# Substitutions at a nanobody's interface with a sponge death domain-containing protein

Target, a death domain-containing protein from Amphimedon queenslandica (possibly one domain of it): MESHLDSRPSLAELMREVCLTAEWHHIGVMLDLDPDKLNAIHHSTTSVSDKTSDMYKLWLDSKPQATRRQLVEVLESMDLNRKALDYKKYLKGKITSFA

Starting nanobody: QVQLQESGGGLVQPGGSLRLSCAASGSFKVPFRMGWYRQAPGKQREQVATISYIQDTKYADSVKGRFTISRDNAKNTVYLQMNSLKPEDTAVYYCNAEYSDGSPSMGESWGQGTQVTVSS

A model of the two together, with the target as the first chain:
């Protein structure tokens, strides 16, 4: 289970399992993403879902060392503990489902 | 209103080592970046090293290979391990923290500074 946390998530997994609303920009800041690019996403005319997708893409594209653990810790730092717990439960179920 | 408390400065011989610490406290805004800056007499304050919440680091060229920044996110504490110290490293070292205070607004706090003196 811990090794899954230290592996890189896919965009599809993030959009399915870690849905964001108003939090996407602050999460991007905590993930050390380029503030100019985050600002461009913020001012786009797209939906919050599209903005979240764009932020996750920026993260995965710009951070080769991106891990699920980083996102879990960022979520917890922002008191988004329900989202962090649900994501960890998903990852746990993923391990046990193959048996 | 993040408050920063530095420690670990002092007098050290050339070639020696010091470890600076800085703990963030106060209202709970977790810093997305923390760092160390320094100011020698007659000079402008300069960045020494920074570290993000996800542990990405940057160093001034003058300290690369000698200084190491690290961060304990559970304690909101940043450290600067300073090895192979030179007289040119003599300065007041300041801790800095950056945090979100409203999207996209960002806030910043500075420590009071700790003196590092490298002389024989």
């Amino acid at each position: 289970m811990e090794s899954h946390l230290d592996s890189r998530p896919s965009l599809a997994e993030l959009m399915r399992e870690v849905c964001l609303t108003a939090e996407w920009h602050h999460i991007g800041v905590m993930l050390d993403l380029d503030p100019d690019k985050l600002n461009a996403i913020h001012h786009s005319t797209t939906s919050v879902s599209d903005k979240t997708s764009d932020m996750y893409k920026l993260w995965l594209d710009s951070k080769p060392q991106a891990t699920r653990r980083q996102l879990v810790e960022v979520l917890e730092s922002m008191d988004l503990n329900r989202k962090a717990l649900d994501y960890k439960k998903y990852l746990k179920g993923k391990i046990t489902s193959f048996a | 209103q993040v408050q920063l408390q530095e420690s670990g400065g002092g007098l050290v011989q050339p070639g020696g080592s010091l470890r600076l610490s800085c703990a963030a406290s106060g209202s709970f805004k977790v810093p997305f970046r923390m760092g160390w800056y320094r100011q020698a007499p007659g000079k402008q304050r300069e960045q020494v090293a920074t570290i993000s919440y996800i542990q990405d680091t940057k160093y001034a060229d003058s300290v690369k290979g000698r200084f190491t920044i690290s961060r304990d996110n559970a304690k909101n504490t940043v450290y600067l391990q300073m090895n192979s110290l030179k007289p040119e490293d003599t300065a007041v070292y300041y801790c800095n923290a950056e945090y979100s205070d409203g999207s996209p607004s960002m806030g910043e706090s500075w420590g009071q500074g700790t003196q590092v003196t490298v002389s024989s």

The target site combined helical residues (H25, H26, V29, M30, L31, Q70, E73, V74, S77, M78) with polar or small loop residues (D32, K63, Q65, A66, D79). Numbering is sequential along each chain, without an antibody scheme. All structures and binding outcomes here were computed predictions, and nothing was measured in an assay. Each mutant was built on and compared with the working design, meaning the best one so far.

## 1. F32V and I54M

For F32V with I54M, the verdict was a predicted loss. In CDR1, V32 still packed against target V29 and M30, and in CDR2, M54 still met target L31, D32 and Q70. Their neighbours changed, though: binder D56 lost its salt bridge to target K63, Y53 stopped packing against target E73, and S52 traded packing for a hydrogen bond with target D32.

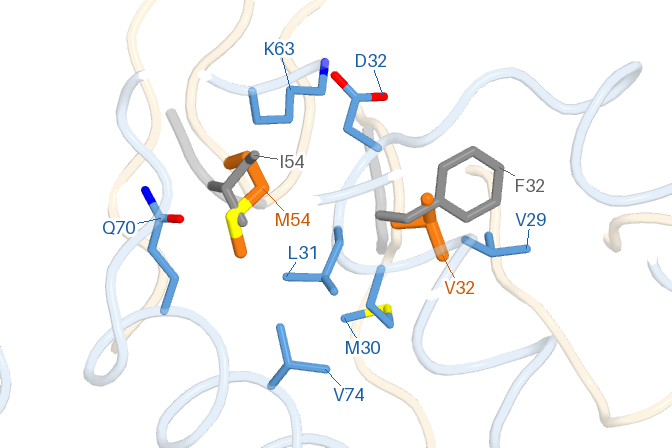
I54M and F32V, with old side chains in gray, new ones in orange, and target residues including V29, M30, L31 and Q70 in blue. Here and below, any dashes link polar atoms that lie close in one sampled model; the description keeps to bonds found in a majority of the models.

## 2. S52R and Y53W

The S52R, Y53W mutant was predicted to bind far more weakly than the working design. Binder S52 had rested against target D32, while Y53 lay across target M30, E73, V74 and S77 and hydrogen-bonded to the E73 backbone. The mutant could not be placed reliably. Enlarging two adjacent side chains may have crowded the site.

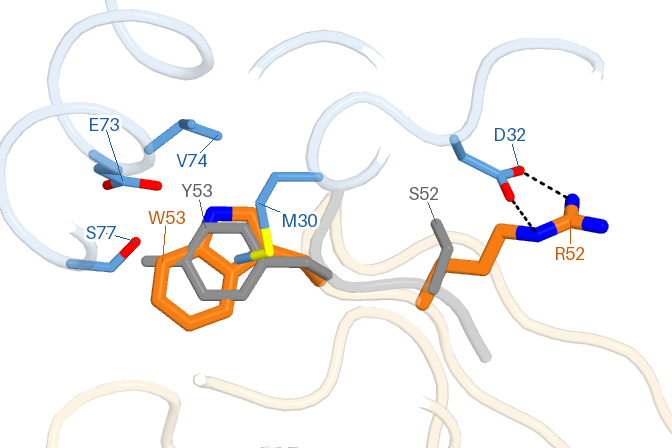
Y53W and S52R beside target M30, D32, E73, V74 and S77.

## 3. S52G and S100D

With S52G and S100D, predicted affinity was far lower. The serines had contacted target D32 and H26, respectively, and no trustworthy arrangement emerged without them. Glycine may have loosened CDR2, or aspartate may have brought a charge too near the target's hydrophobic residues.

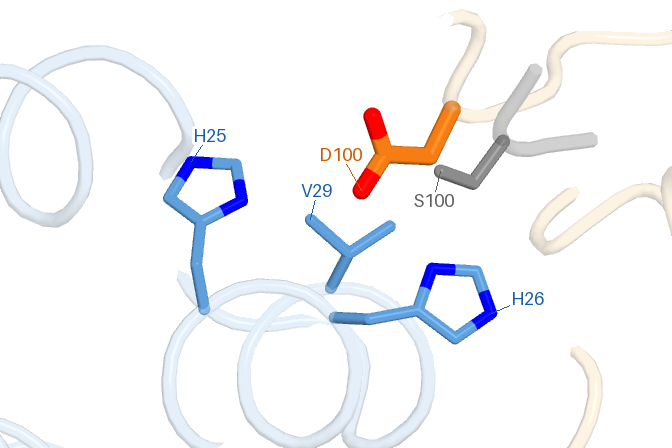
S100D with target H25, H26 and V29.

## 4. V30H and F32Y

V30H with F32Y came out as a predicted loss. Binder V30 had touched target M30 and S77, but histidine kept only S77. Y32 retained the phenylalanine's contacts with target V29 and M30. Both substitutions added polarity beside a greasy patch, a plausible cost alongside the missing methionine contact.

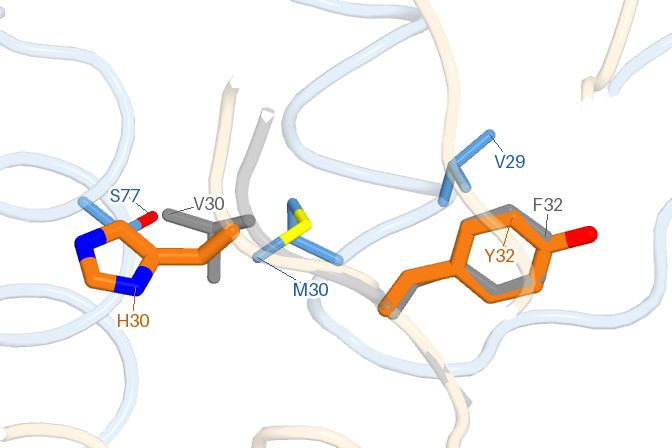
F32Y and V30H near target V29, M30 and S77.

## 5. I54V and D56Y

The I54V, D56Y mutant was predicted to bind more strongly than the working design. Binder D56 had formed a salt bridge with target K63, but also sat near the like charge of target D32. Tyrosine packed against both and hydrogen-bonded to target Q70. The shorter V54 kept target L31 and Q70 while giving up D32. Less repulsion and added ring packing probably outweighed the salt bridge, though neither substitution was tested alone. Both were carried forward.

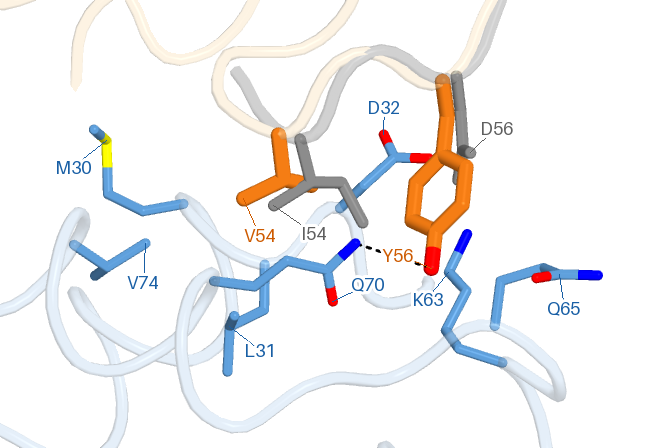
I54V and D56Y among target L31, D32, K63 and Q70.

## 6. Y53W and Y56K

Modelled affinity was far lower with Y53W and Y56K. Binder Y53 had covered the patch around target M30 and V74, and Y56 had spanned target D32 and K63. The new contacts were too uncertain to read. Tryptophan may again have been too bulky, and lysine could have repelled target K63.

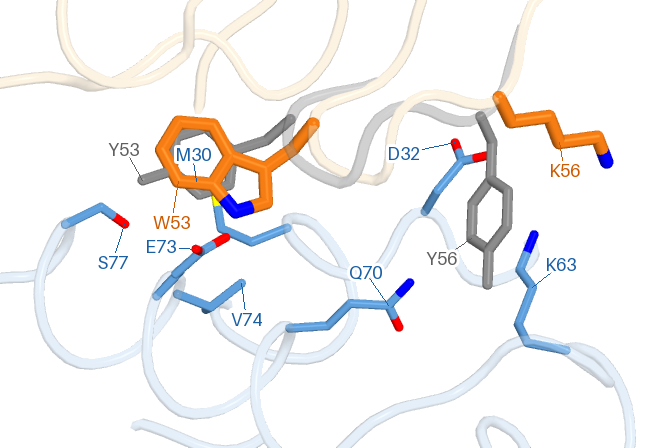
Y53W and Y56K with target M30, D32, K63 and V74.

## 7. R33Y and P104N

The verdict on R33Y with P104N was a large predicted loss. In the working design, R33 made a salt bridge with target D32 and P104 leaned on target H42. Tyrosine could not supply that charge, but without a dependable model of the complex, the cause stayed unclear.

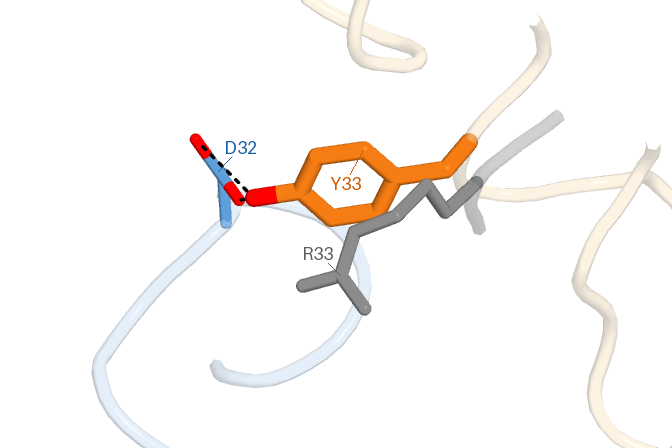
R33Y next to target D32.

## 8. F32Q and Y53H

The F32Q, Y53H mutant was expected to bind far more weakly. Q32 kept target V29 and M30 and added a hydrogen bond to target D32. H53 lost target S77 and the bond to the E73 backbone. Elsewhere, binder V30 left target M30, P104 left target H42, and Y56 lost its bond to target Q70. One new polar contact apparently could not repay these losses.

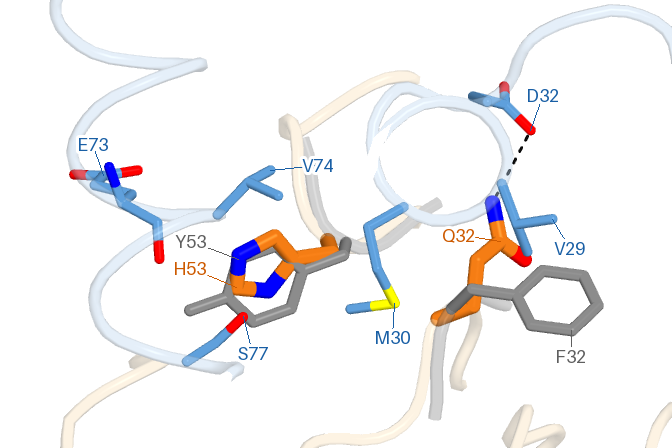
Y53H and F32Q alongside target V29, M30, D32, E73 and S77.

## 9. Y53H and V54N

With Y53H and V54N, computed affinity fell far below that of the working design. Binder V54 had packed against target L31 and Q70, next to the patch under Y53. No convincing binding mode emerged, perhaps because both positions became more polar over a partly hydrophobic surface.

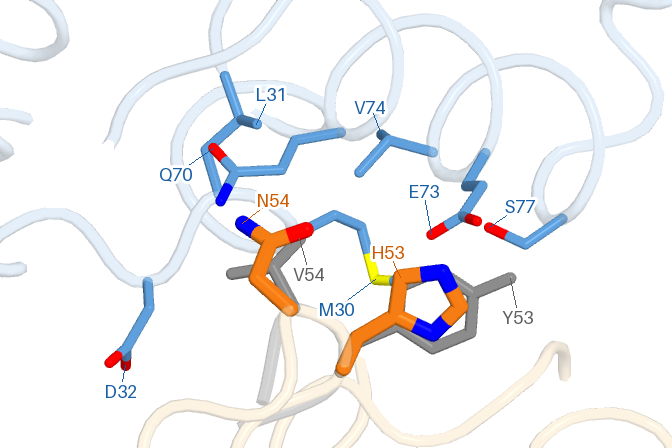
Y53H and V54N with target M30, L31, Q70 and V74.

## 10. Y53H and Y56T

Y53H with Y56T gave a large predicted loss. H53 still packed against target M30, E73 and V74, but hydrogen-bonded to S77 instead of the E73 backbone. T56 only grazed target D32, losing the tyrosine's contacts with K63 and Q70, and binder P104 left target H42. Threonine was probably too short to stand in for the ring.

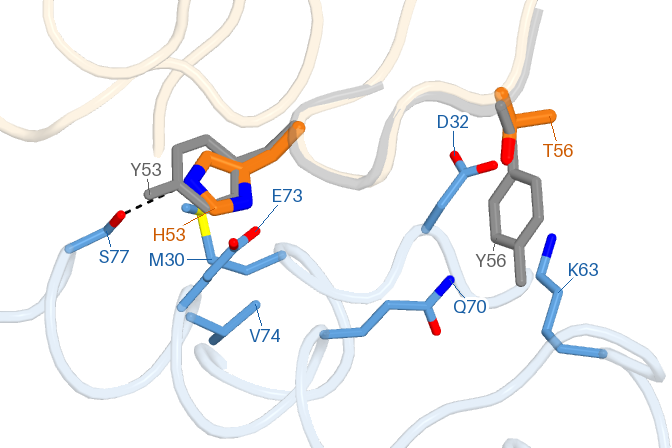
Y53H and Y56T near target D32, K63, Q70, E73 and S77.

## 11. F32L and V54S

The F32L, V54S mutant was predicted to bind much more weakly. Binder F32 had covered target V29 and M30, and V54 had met target L31 and Q70. Both substitutions reduced nonpolar surface, a possible explanation, although the mutant's placement was too doubtful to check it.

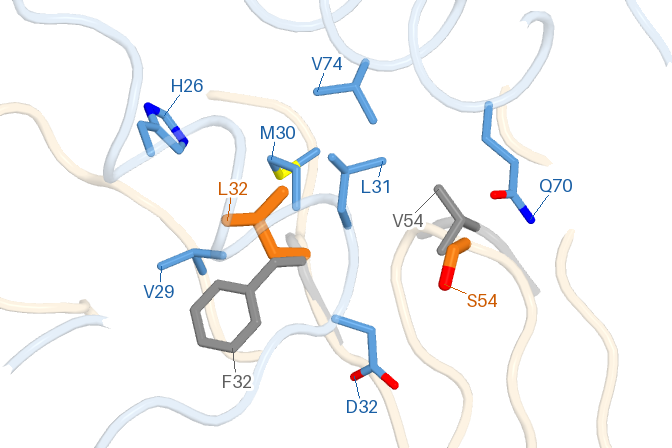
V54S and F32L, laid onto the earlier design's pose, with target V29, M30, L31 and Q70.

## 12. Y53I and G102M

Predicted affinity was far lower for Y53I with G102M. Binder Y53 had made broad contact around target M30 and V74, whereas G102 only brushed target H26. The mutant had no reliable bound position. A branched side chain may have replaced the flat ring poorly, and losing glycine could also have restricted CDR3.

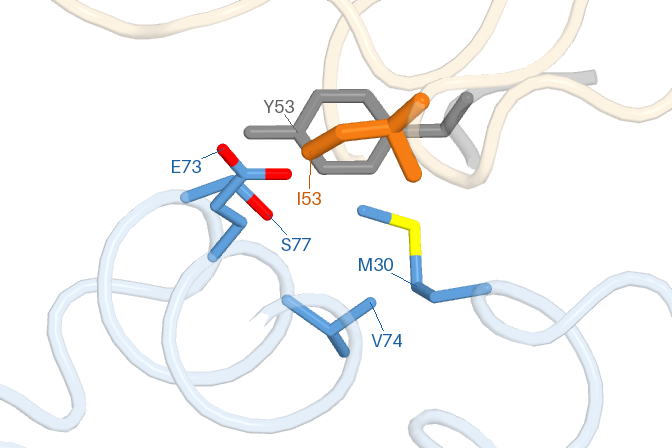
Y53I with target M30, E73, V74 and S77.

## 13. V30A and Y53I

For V30A with Y53I, the computed verdict was a large loss. A30 scarcely reached target S77, and I53 retained only target E73, so both left target M30. Binder F32 lost target V29, S52 lost target D32, and Y56 lost its bond to target Q70. Binder K29 gained packing against target S77 and D79 and a salt bridge with D79, which apparently did not compensate.

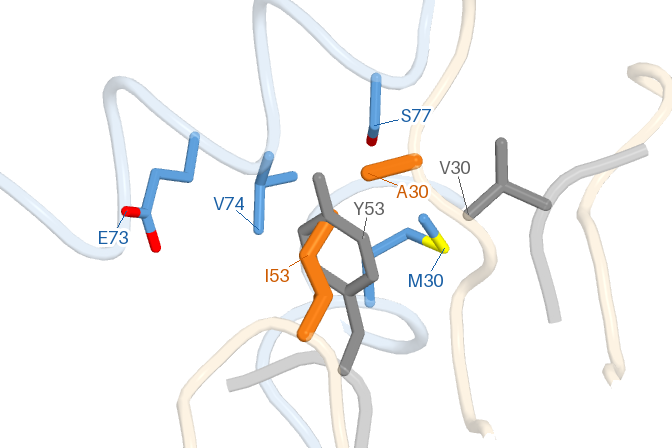
Y53I and V30A beside target M30, E73, V74 and S77.

## 14. Y53F and P104G

The Y53F, P104G mutant was predicted to bind more strongly than the working design. F53 kept the packing against target M30, E73, V74 and S77 without the backbone hydrogen bond, suggesting that the ring mattered more than the hydroxyl. G104 gave up proline's contact with target H42 and just skimmed target H25. The contacts alone did not explain the gain. Both substitutions were kept.

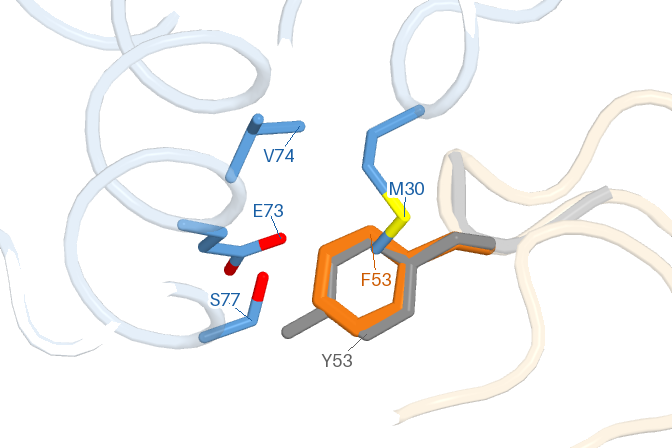
Y53F against target M30, E73, V74 and S77.

## 15. S100W and G102R

With S100W and G102R, modelled affinity was higher. Binder S100 had reached only target H26, while tryptophan also covered V29, M30 and M78. R102 made no lasting contact where glycine had grazed target H26. Binder K29 gained target M78, and G104 formed a backbone hydrogen bond to target H26, although R33 lost its salt bridge to target D32 and M106 left target V29. Wider hydrophobic coverage was the likeliest reason, but an effect of R102 on the loop could not be excluded. Both joined the working design.

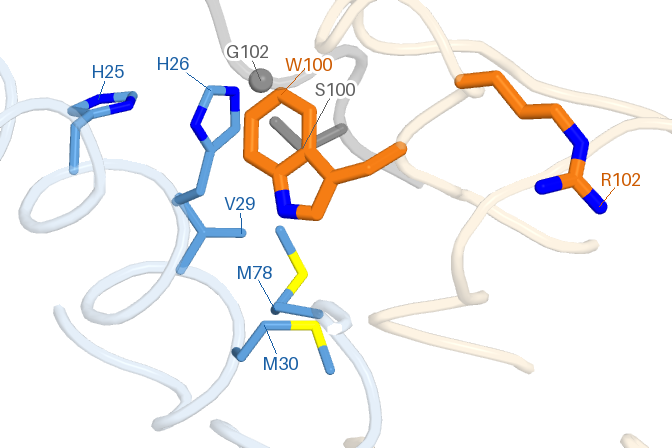
S100W and G102R with target H25, H26, V29, M30 and M78.

## 16. V30A and W100F

V30A with W100F came out about neutral in the prediction. F100 held target H26, V29 and M30 but not M78, and A30 kept only a faint touch on target M30. Binder R33 regained its salt bridge to target D32 and M106 returned to target V29, possibly offsetting the lost packing. The working design stayed unchanged.

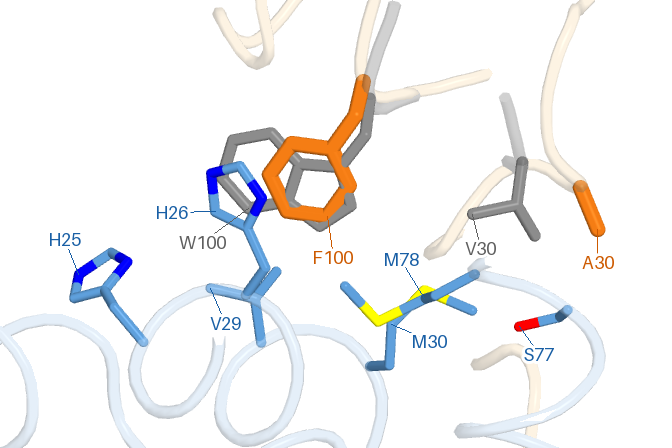
W100F and V30A near target H26, V29, M30, S77 and M78.

## 17. S52I and Y56V

The S52I, Y56V mutant was expected to bind far more weakly. Both original residues had packed against target D32, with Y56 also reaching K63. The modelled complex was too uncertain to interpret. Isoleucine may have been too big and greasy beside the aspartate, and valine too short to span the two target residues.

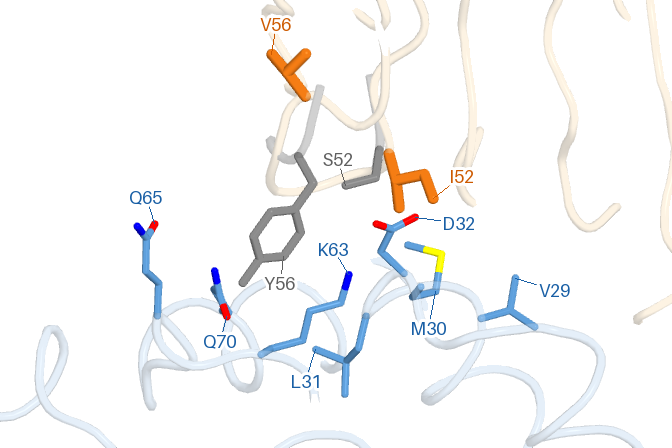
Y56V and S52I, laid onto the earlier design's pose, with target D32, K63 and Q70.

## 18. S52N and W100T

Computed affinity was much lower with S52N and W100T. N52 kept its packing against target D32 and added a hydrogen bond, but T100 held only target H26 and V29, losing M30 and M78. Binder K29 also left target M78, and G104 lost its bond to target H26. Reduced coverage of the methionines probably contributed.

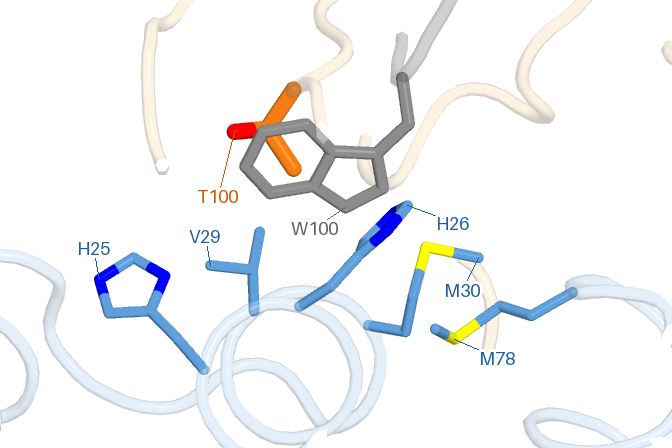
W100T with target H26, V29, M30 and M78.

## The final design and what the target wants

The best design was mutant 15, carrying Y53F, I54V, D56Y, S100W, G102R and P104G. It was predicted to bind far better than the start, with a confidently modelled interface.

Final sequence: QVQLQESGGGLVQPGGSLRLSCAASGSFKVPFRMGWYRQAPGKQREQVATISFVQYTKYADSVKGRFTISRDNAKNTVYLQMNSLKPEDTAVYYCNAEYWDRSGSMGESWGQGTQVTVSS

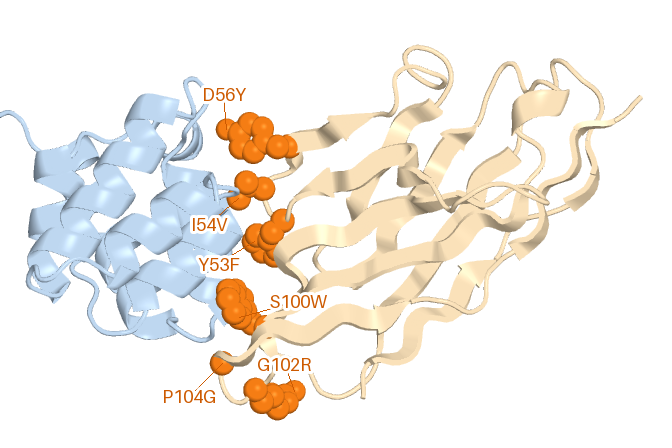
The whole final complex, with the target in pale blue, the binder in pale orange, and side chains that differ from the start as orange spheres.

The predictions favored hydrophobic coverage around target M30, which binder V30, F32, F53 and W100 all touched. Position 53 did best with phenylalanine or tyrosine, reaching across to target E73, V74 and S77. Position 100 favored an aromatic over target H26, V29 and M30: tryptophan also reached M78, while phenylalanine paired with alanine at binder position 30 did about as well.

Around that core, the predictions favored a small serine at binder position 52 beside target D32, a compact hydrophobe at 54 against target L31 and Q70, and tyrosine at 56 across target D32 and K63. Binder K29 and the G104 backbone added supporting contacts.

Because substitutions always came in pairs, preferences at single positions remained inferences. With that caveat, the predictions argued against tryptophan, histidine or isoleucine at binder position 53, replacing F32 or S52, polar residues at 54, charged or short residues at 56, and small polar residues at 100. Extra hydrogen bonds or salt bridges did not rescue mutants that gave up an aromatic ring's broad packing.